Client: The target is flavodoxin from a Lachnospiraceae bacterium: MSKVAIIYYSQTGNTKAMAEGIAEGVRANGGEATLYIPQEVKPYMVRDCSAIALGCPAMRFEQLDDDIFEPAYEAIKPEFPGKKIALFGSYGWGGGEWMRTWEDEIQKEGIQLAAESVICCETPNSEVMEECRQLGRKLS

The starting nanobody, numbered sequentially along its chain, is: QVQLVESGGGLVQPRGSLRLSCAASGFTGTFKLMSWYRQAPGKEREMVSTIERSPSGTNYSDSVKGRFTISRDNAKNTVYLHMNSLKPEDTAVYYCNAYSTGLSPWGQGTQVTVSS

Structure prediction before any mutation:
Amino acid sequence: MSKVAIIYYSQTGNTKAMAEGIAEGVRANGGEATLYIPQEVKPYMVRDCSAIALGCPAMRFEQLDDDIFEPAYEAIKPEFPGKKIALFGSYGWGGGEWMRTWEDEIQKEGIQLAAESVICCETPNSEVMEECRQLGRKLS
Amino acid sequence: QVQLVESGGGLVQPRGSLRLSCAASGFTGTFKLMSWYRQAPGKEREMVSTIERSPSGTNYSDSVKGRFTISRDNAKNTVYLHMNSLKPEDTAVYYCNAYSTGLSPWGQGTQVTVSS
């Protein structure tokens, strides 16, 4: 049984909804999904996981949340080697710049993403929710 | 090699219309996002409009809402910008951008000039 950690930051609930869709996909494929908010996750909690999905919405100036999400992300990053890593998040405006920067940084660190990142403008519609479920299936 | 080629720019009178096109080549998938940006002399490049793989996912800057319409043809990997009610403030080089995970090419730009 694959264990998948889904770690997400969400202000408006949009990225949370995406995280829940990923969890649905993991469970539908026979895996075990655990959702974490950044304030509650520690490295030992994800050590036994085979995959980690990381979600953060686009913040001001098209960057990751540096107050809550980024400290947890940096603490968990040593657990990434050997695991399937995938990214997701929502945005309100712009052309996806935050996700491009995030993908570039992960690649520079030697991590190949296990699946196409899932992004959407504002509230995820039924098509985006299906993309989230497909992402969950790929991780499990 | 992925390339984006813009076309359809030109000189137009105020309240006129233009239709920009941007065709992608060298990519076998469907880009997650296709966008138009613009850069006027002395200004930073700014996002004009973005369209998701699903056409219902469109976004517009406040300065162009109600006047510009973005659309795309996924089979042709082509994005369009239909610009109506053009103003001198719309004068800029318009750049096409596309995005999928790990790939974010830019076009060379096409000039749009709205005479004052």
């Amino acid at each position: 049984m694959s264990k998948v950690a889904i770690i997400y930051y969400s202000q408006t609930g949009n990225t949370k909804a995406m995280a829940e869709g990923i969890a649905e996909g993991v469970r539908a494929n026979g895996g075990e999904a655990t959702l974490y908010i950044p304030q509650e996750v520690k490295p030992y909690m994800v050590r036994d996981c085979s995959a980690i999905a990381l979600g953060c919405p686009a913040m001001r100036f098209e960057q990751l949340d540096d107050d809550i999400f980024e400290p947890a992300y940096e603490a968990i990053k040593p657990e990434f080697p050997g695991k399937k890593i995938a990214l997701f998040g929502s945005y309100g405006w712009g052309g996806g710049e935050w996700m491009r920067t995030w993908e570039d940084e992960i690649q520079k660190e030697g991590i190949q993403l296990a699946a196409e990142s899932v992004i959407c403008c504002e509230t995820p519609n039924s098509e985006v929710m299906e993309e989230c479920r497909q992402l969950g299936r790929k991780l499990s | 090699q992925v390339q984006l080629v813009e076309s359809g720019g030109g000189l137009v009178q105020p309240r006129g219309s233009l239709r920009l096109s941007c065709a992608a080549s060298g990519f076998t998938g469907t880009f997650k996002l296709m966008s138009w940006y613009r850069q006027a002399p002395g200004k930073e490049r700014e996002m004009v409009s973005t369209i998701e793989r699903s056409p219902s996912g469109t976004n517009y800057s406040d300065s162009v809402k109600g006047r510009f319409t973005i659309s795309r043809d996924n089979a042709k990997n082509t994005v369009y910008l239909h610009m109506n009610s053009l103003k001198p403030e719309d004068t800029a080089v318009y750049y096409c951008n596309a995005y999928s995970t790990g790939l974010s090419p830019w076009g060379q730009g096409t000039q749009v000039t709205v005479s004052s």

Consultant: All structures and binding outcomes here are computed predictions, with no measurements behind them.

Client: Does Ser104Asp bring about stronger binding than that of the starting design?

Consultant: Yes, stronger binding is predicted. In the binder's CDR3, Ser104 hydrogen-bonds to target Arg100, and aspartate turns that into a salt bridge. The charge pairing seems to outweigh losing the bridge from binder Lys32 to target Glu131. This mutant becomes the working design.

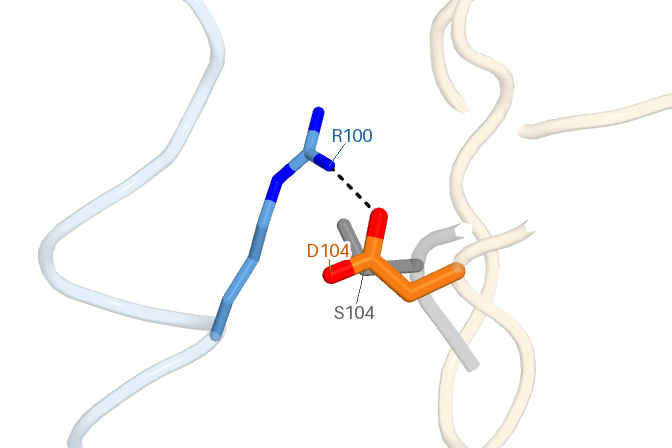
Ser104Asp beside target Arg100, with the old side chain gray, the new one orange and the target blue. The close-ups each come from a single predicted structure, whose polar contacts are dashed; only those that persist from model to model count as bonds in the text.

Client: How would you describe the impact of Arg53Tyr/Tyr99Phe on binding?

Consultant: Strongly negative, by prediction. Arg53 in CDR2 forms salt bridges with target Glu116 and Glu131, while Tyr99 in CDR3 rests against target Arg100 and Glu103 and hydrogen-bonds to the latter. The mutations remove both the charge and the hydroxyl. The mutant cannot be placed reliably, and neither change can be blamed alone.

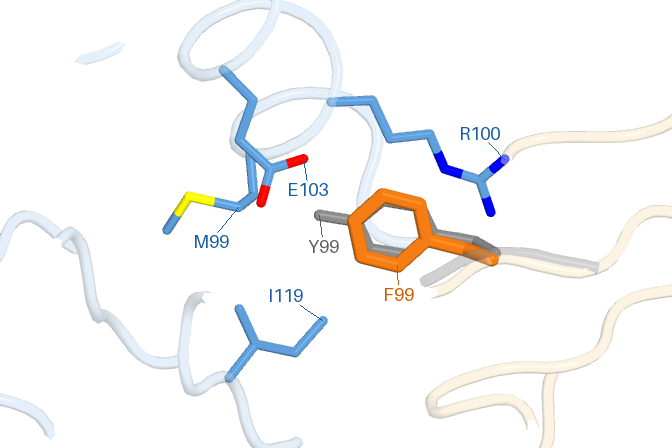
Tyr99Phe laid onto the earlier pose, with target Met99, Arg100, Glu103 and Ile119.

Client: Predict the consequence of Ser54Lys/Tyr99Met for target engagement.

Consultant: Much weaker engagement is expected, with no dependable bound arrangement. Ser54 in CDR2 only grazes target Asn125 and Glu127, whereas Tyr99 offers a ring and a hydrogen bond that methionine cannot reproduce. That loss is a plausible cause, though the longer lysine may contribute.

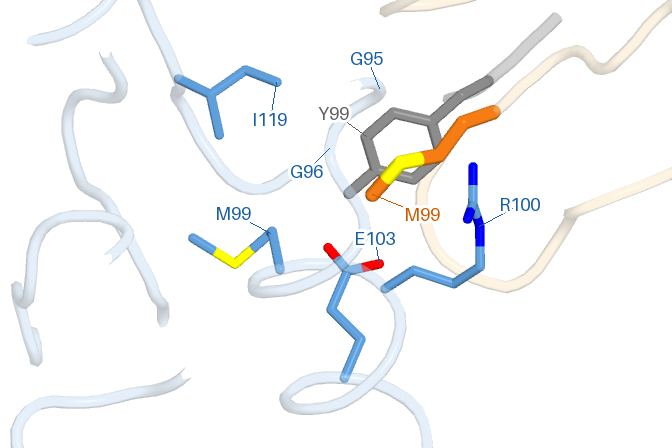
Tyr99Met among target Gly95, Gly96, Met99, Arg100, Glu103 and Ile119.

Client: Could Ser54Asp cost the binder some of its grip?

Consultant: Yes, the predicted grip loosens sharply. Where serine made little contact, aspartate hydrogen-bonds to target Asn125 but presses its negative charge against target Glu127. Repulsion probably dominates. Binder Leu33 also leaves target Gly95, although binder Lys32 regains its bridge to Glu131.

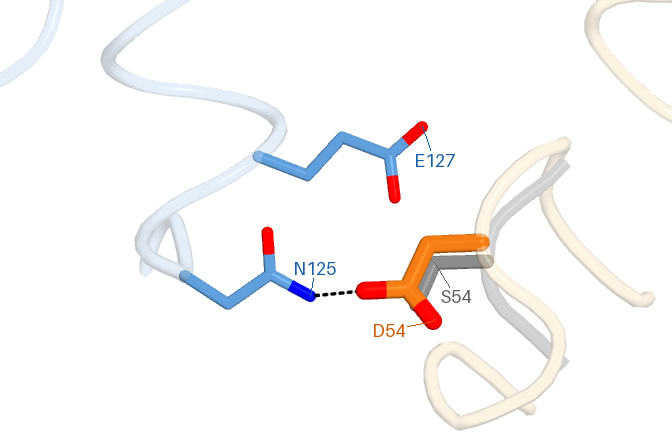
Ser54Asp with target Asn125 and Glu127.

Client: After Ser56Tyr, does the binder attach better than before?

Consultant: No, it is predicted to attach less well. Neither residue at this CDR2 position keeps in contact with the target, and neighboring Pro55 gains packing against target Asn125. The contacts do not explain the decline.

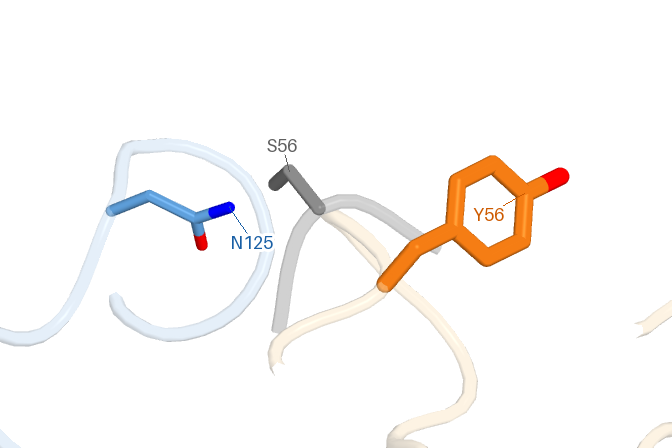
Ser56Tyr with target Asn125.

Client: Does Arg53Lys give stronger binding than the working design has?

Consultant: No, predicted binding weakens greatly. Arginine bridges target Glu116 and Glu131, but lysine finds no lasting partner, and binder Lys32 picking up Glu131 does not compensate. Positive charge alone seems insufficient: arginine's longer reach and broad guanidinium group probably matter.

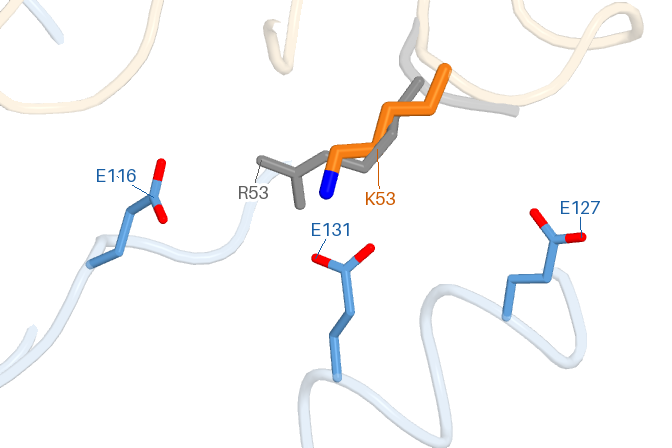
Arg53Lys with target Glu116, Glu127 and Glu131.

Client: What impact does Glu52Val have on binding?

Consultant: A large negative one, in the prediction. Glu52 in CDR2 lies against target Cys120 and Cys121, hydrogen-bonding to Tyr91 and the Cys121 backbone. Valine touches target Tyr91 and Ile119 but loses those bonds and both cysteines, perhaps because it is too short. Binder Leu33, Met47 and Tyr99 also lose some packing, despite new polar contacts elsewhere.

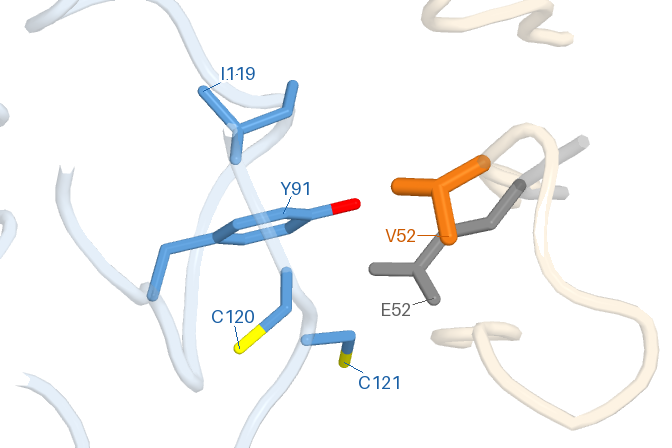
Glu52Val with target Tyr91, Ile119, Cys120 and Cys121.

Client: What do you predict for engagement with Thr50Gly/Ser56Gly?

Consultant: Stronger engagement is expected, and this becomes the working design. In CDR2, Thr50 gives up a hydrogen bond to the target's Gly94 backbone and contact with Gly95; neither new glycine holds the target. However, framework Met47 now meets target Gly95, binder Lys32 bridges to Glu103, and binder Ser54 hydrogen-bonds to Glu131, while Asp104 loses its bridge. Trimming the side chains may let the binder settle differently, but their contributions cannot be separated.

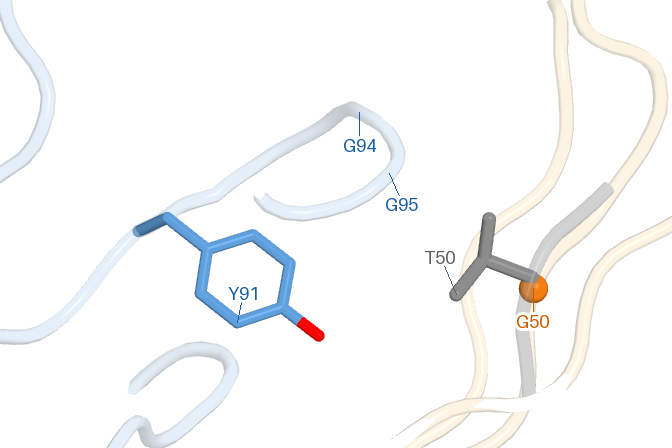
Thr50Gly with target Tyr91, Gly94 and Gly95.

Client: Could Lys32Gln/Thr101Phe loosen the binder's grip?

Consultant: Yes, the modelled grip loosens. In CDR1, glutamine keeps Lys32's hydrogen bond to the target's Ser117 backbone but loses the Glu103 salt bridge and Ile119 contact. In CDR3, phenylalanine trades Thr101's hydrogen bonds to target Glu103 and Ser117 for packing against Glu103, Gln107 and Leu113. Binder Asp104 recovers its bridge, but depriving Glu103 of polar partners probably costs more.

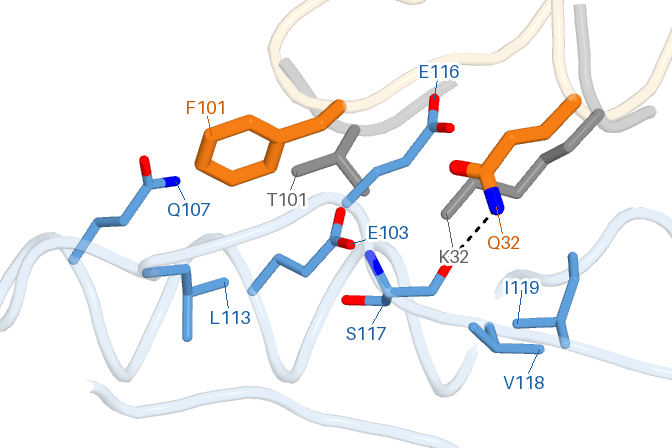
Lys32Gln/Thr101Phe with target Glu103, Gln107, Leu113, Glu116, Ser117 and Ile119.

Client: Can you say whether the binder attaches better after Tyr99Asp/Asp104Tyr?

Consultant: It is predicted to attach far less well, with no trustworthy placement. Asp104 by now only brushes target Arg100, but Tyr99 contacts target Arg100, Glu103 and Ile119. Aspartate there removes the ring and could repel Glu103, though the new tyrosine may also interfere.

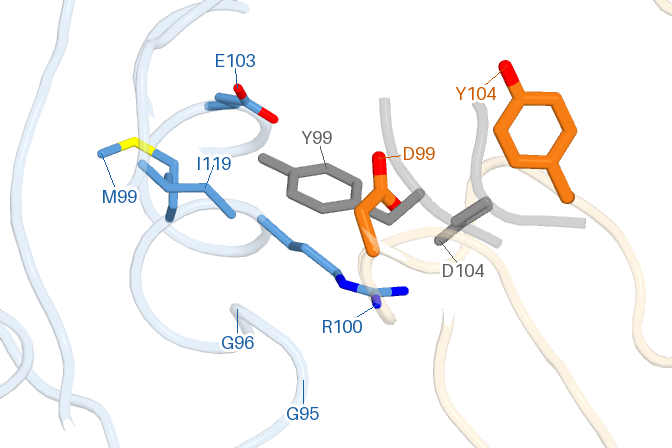
Tyr99Asp/Asp104Tyr laid onto the earlier pose, with target Met99, Arg100, Glu103 and Ile119.

Client: Does Gly56Tyr strengthen binding over the working design?

Consultant: No, computed binding weakens. Like glycine, tyrosine finds no stable target contact. Meanwhile, hydrogen bonds disappear between binder Ser54 and target Glu131, and between the binder's Pro55 backbone and target Asn125. The bulky residue may disturb the loop.

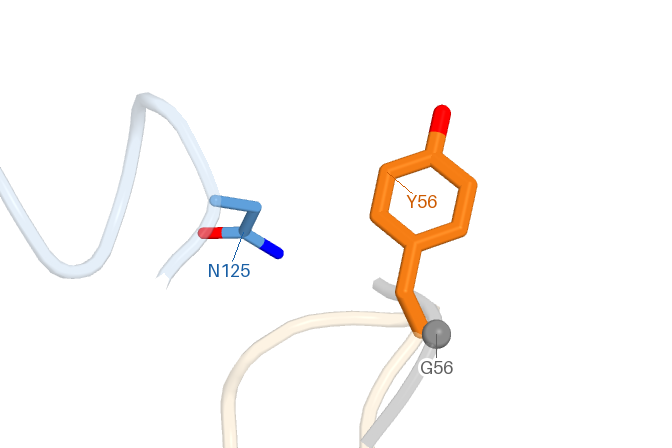
Gly56Tyr with target Asn125.

Client: How would you describe the effect of Pro55Val/Gly57Tyr?

Consultant: Negative, according to the prediction. Valine shifts the backbone hydrogen bond at binder position 55 from target Asn125 to Glu127. Tyrosine replaces an unengaged glycine, lying against target Cys120, Cys121, Asn125 and Val128 and bonding to the Thr123 and Asn125 backbones. These added contacts leave the result unexplained; replacing proline and glycine might strain CDR2.

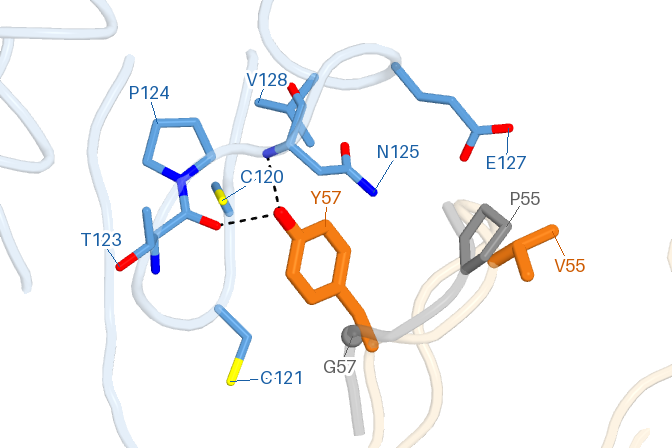
Pro55Val/Gly57Tyr with target Cys120, Cys121, Thr123, Asn125, Glu127 and Val128.

Client: Predict what Glu52Leu does to engagement.

Consultant: Stronger engagement is predicted, making this the working design. Leucine gives up glutamate's hydrogen bonds but keeps contact with target Tyr91, Cys120 and Cys121 and adds Ile119. This largely nonpolar patch seems to suit a hydrophobic side chain that reaches the cysteines, which valine missed in an earlier design. Binder Asn59 gains a hydrogen bond to the target's Gly92 backbone, while binder Thr101 releases Glu116 and Ser117.

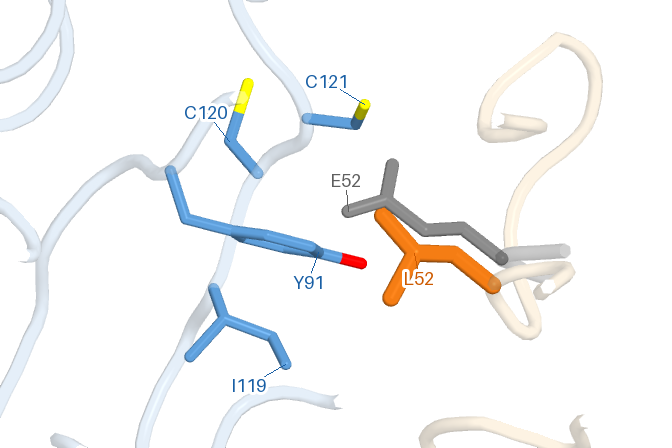
Glu52Leu with target Tyr91, Ile119, Cys120 and Cys121.

Client: Could Leu33Gly/Asn59Phe cost some grip?

Consultant: Yes, the predicted grip loosens severely, and no convincing complex emerges. Leu33 in CDR1 covers target Gly95. Asn59 in CDR2 hydrogen-bonds to the target's Gly92 and Gly94 backbones and sits against Trp93 and Cys121. Glycine removes a packing side chain and phenylalanine's ring cannot make those bonds, so either could be responsible.

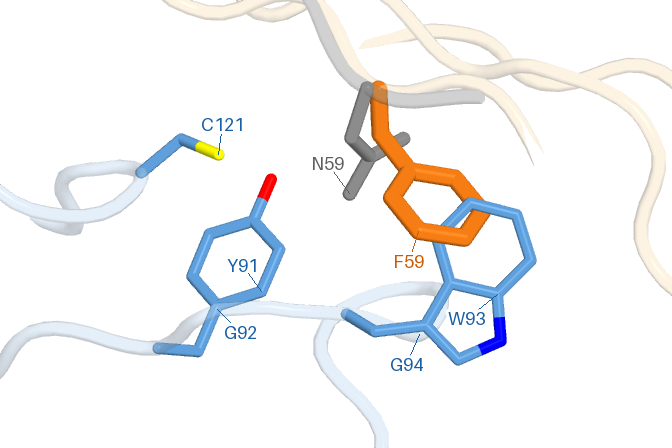
Asn59Phe laid onto the earlier pose, with target Tyr91, Gly92, Trp93, Gly94 and Cys121.

Client: With Leu52 in place, does the binder attach better after Gly56Tyr?

Consultant: No, it is expected to attach far less well. Glycine only skims target Asn125, whereas tyrosine leans on Glu127. However, binder Pro55 and Asn59 lose their hydrogen bonds to target Asn125 and Gly92, respectively, again suggesting that bulk here unsettles CDR2.

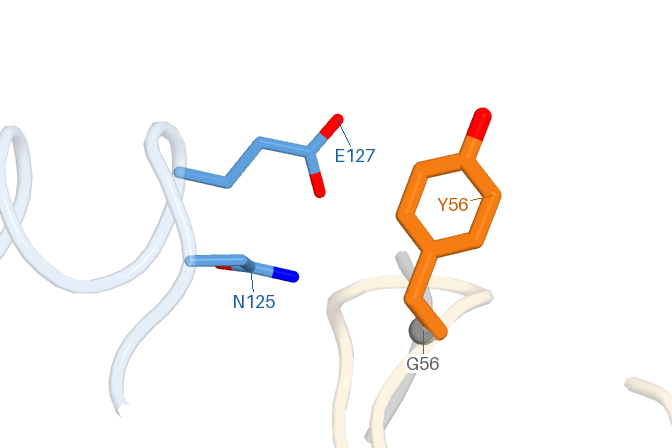
Gly56Tyr with target Asn125 and Glu127.

Client: Which design comes out best overall?

Consultant: The one carrying Thr50Gly/Glu52Leu/Ser56Gly/Ser104Asp. It has a confidently modelled interface and is predicted to bind far better than the start: QVQLVESGGGLVQPRGSLRLSCAASGFTGTFKLMSWYRQAPGKEREMVSGILRSPGGTNYSDSVKGRFTISRDNAKNTVYLHMNSLKPEDTAVYYCNAYSTGLDPWGQGTQVTVSS

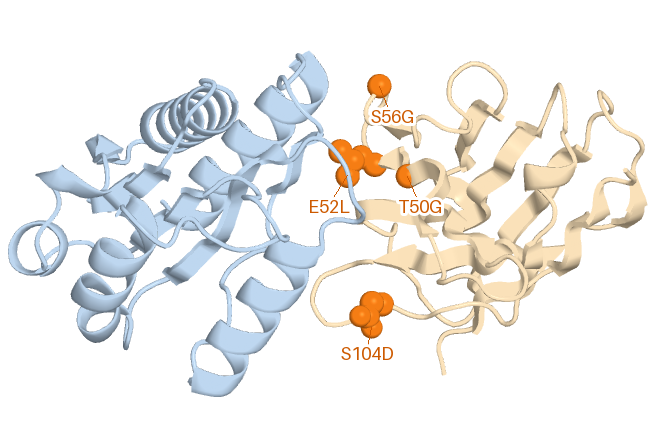
The whole final complex, with the target pale blue, the binder pale orange and the mutated side chains as orange spheres.

Client: What does this target want from a binder?

Consultant: The predictions favor leucine at binder position 52, spanning target Tyr91, Ile119, Cys120 and Cys121. Beside it, binder Leu33, Met47 and Asn59 cover the target's Gly92 to Gly95 loop with nonpolar packing and hydrogen bonds to its backbone. Glycines at binder positions 50 and 56 are favored as a pair.

The target's acidic residues appear to want positive or hydrogen-bonding partners: binder Arg53 for Glu116, Ser54 for Glu131, and Lys32, Tyr99 and Thr101 for Glu103. Support for keeping Lys32, Leu33, Asn59, Tyr99 and Thr101 comes only from their contacts and from double mutants. Asp104 helps when introduced, although its bridge to target Arg100 does not persist.

The predictions argue against negative charge at binder position 54, lysine at 53, a short valine at 52 and a bulky tyrosine at 56. They favor preserving the polar contacts around CDR2 over adding aromatic bulk to it.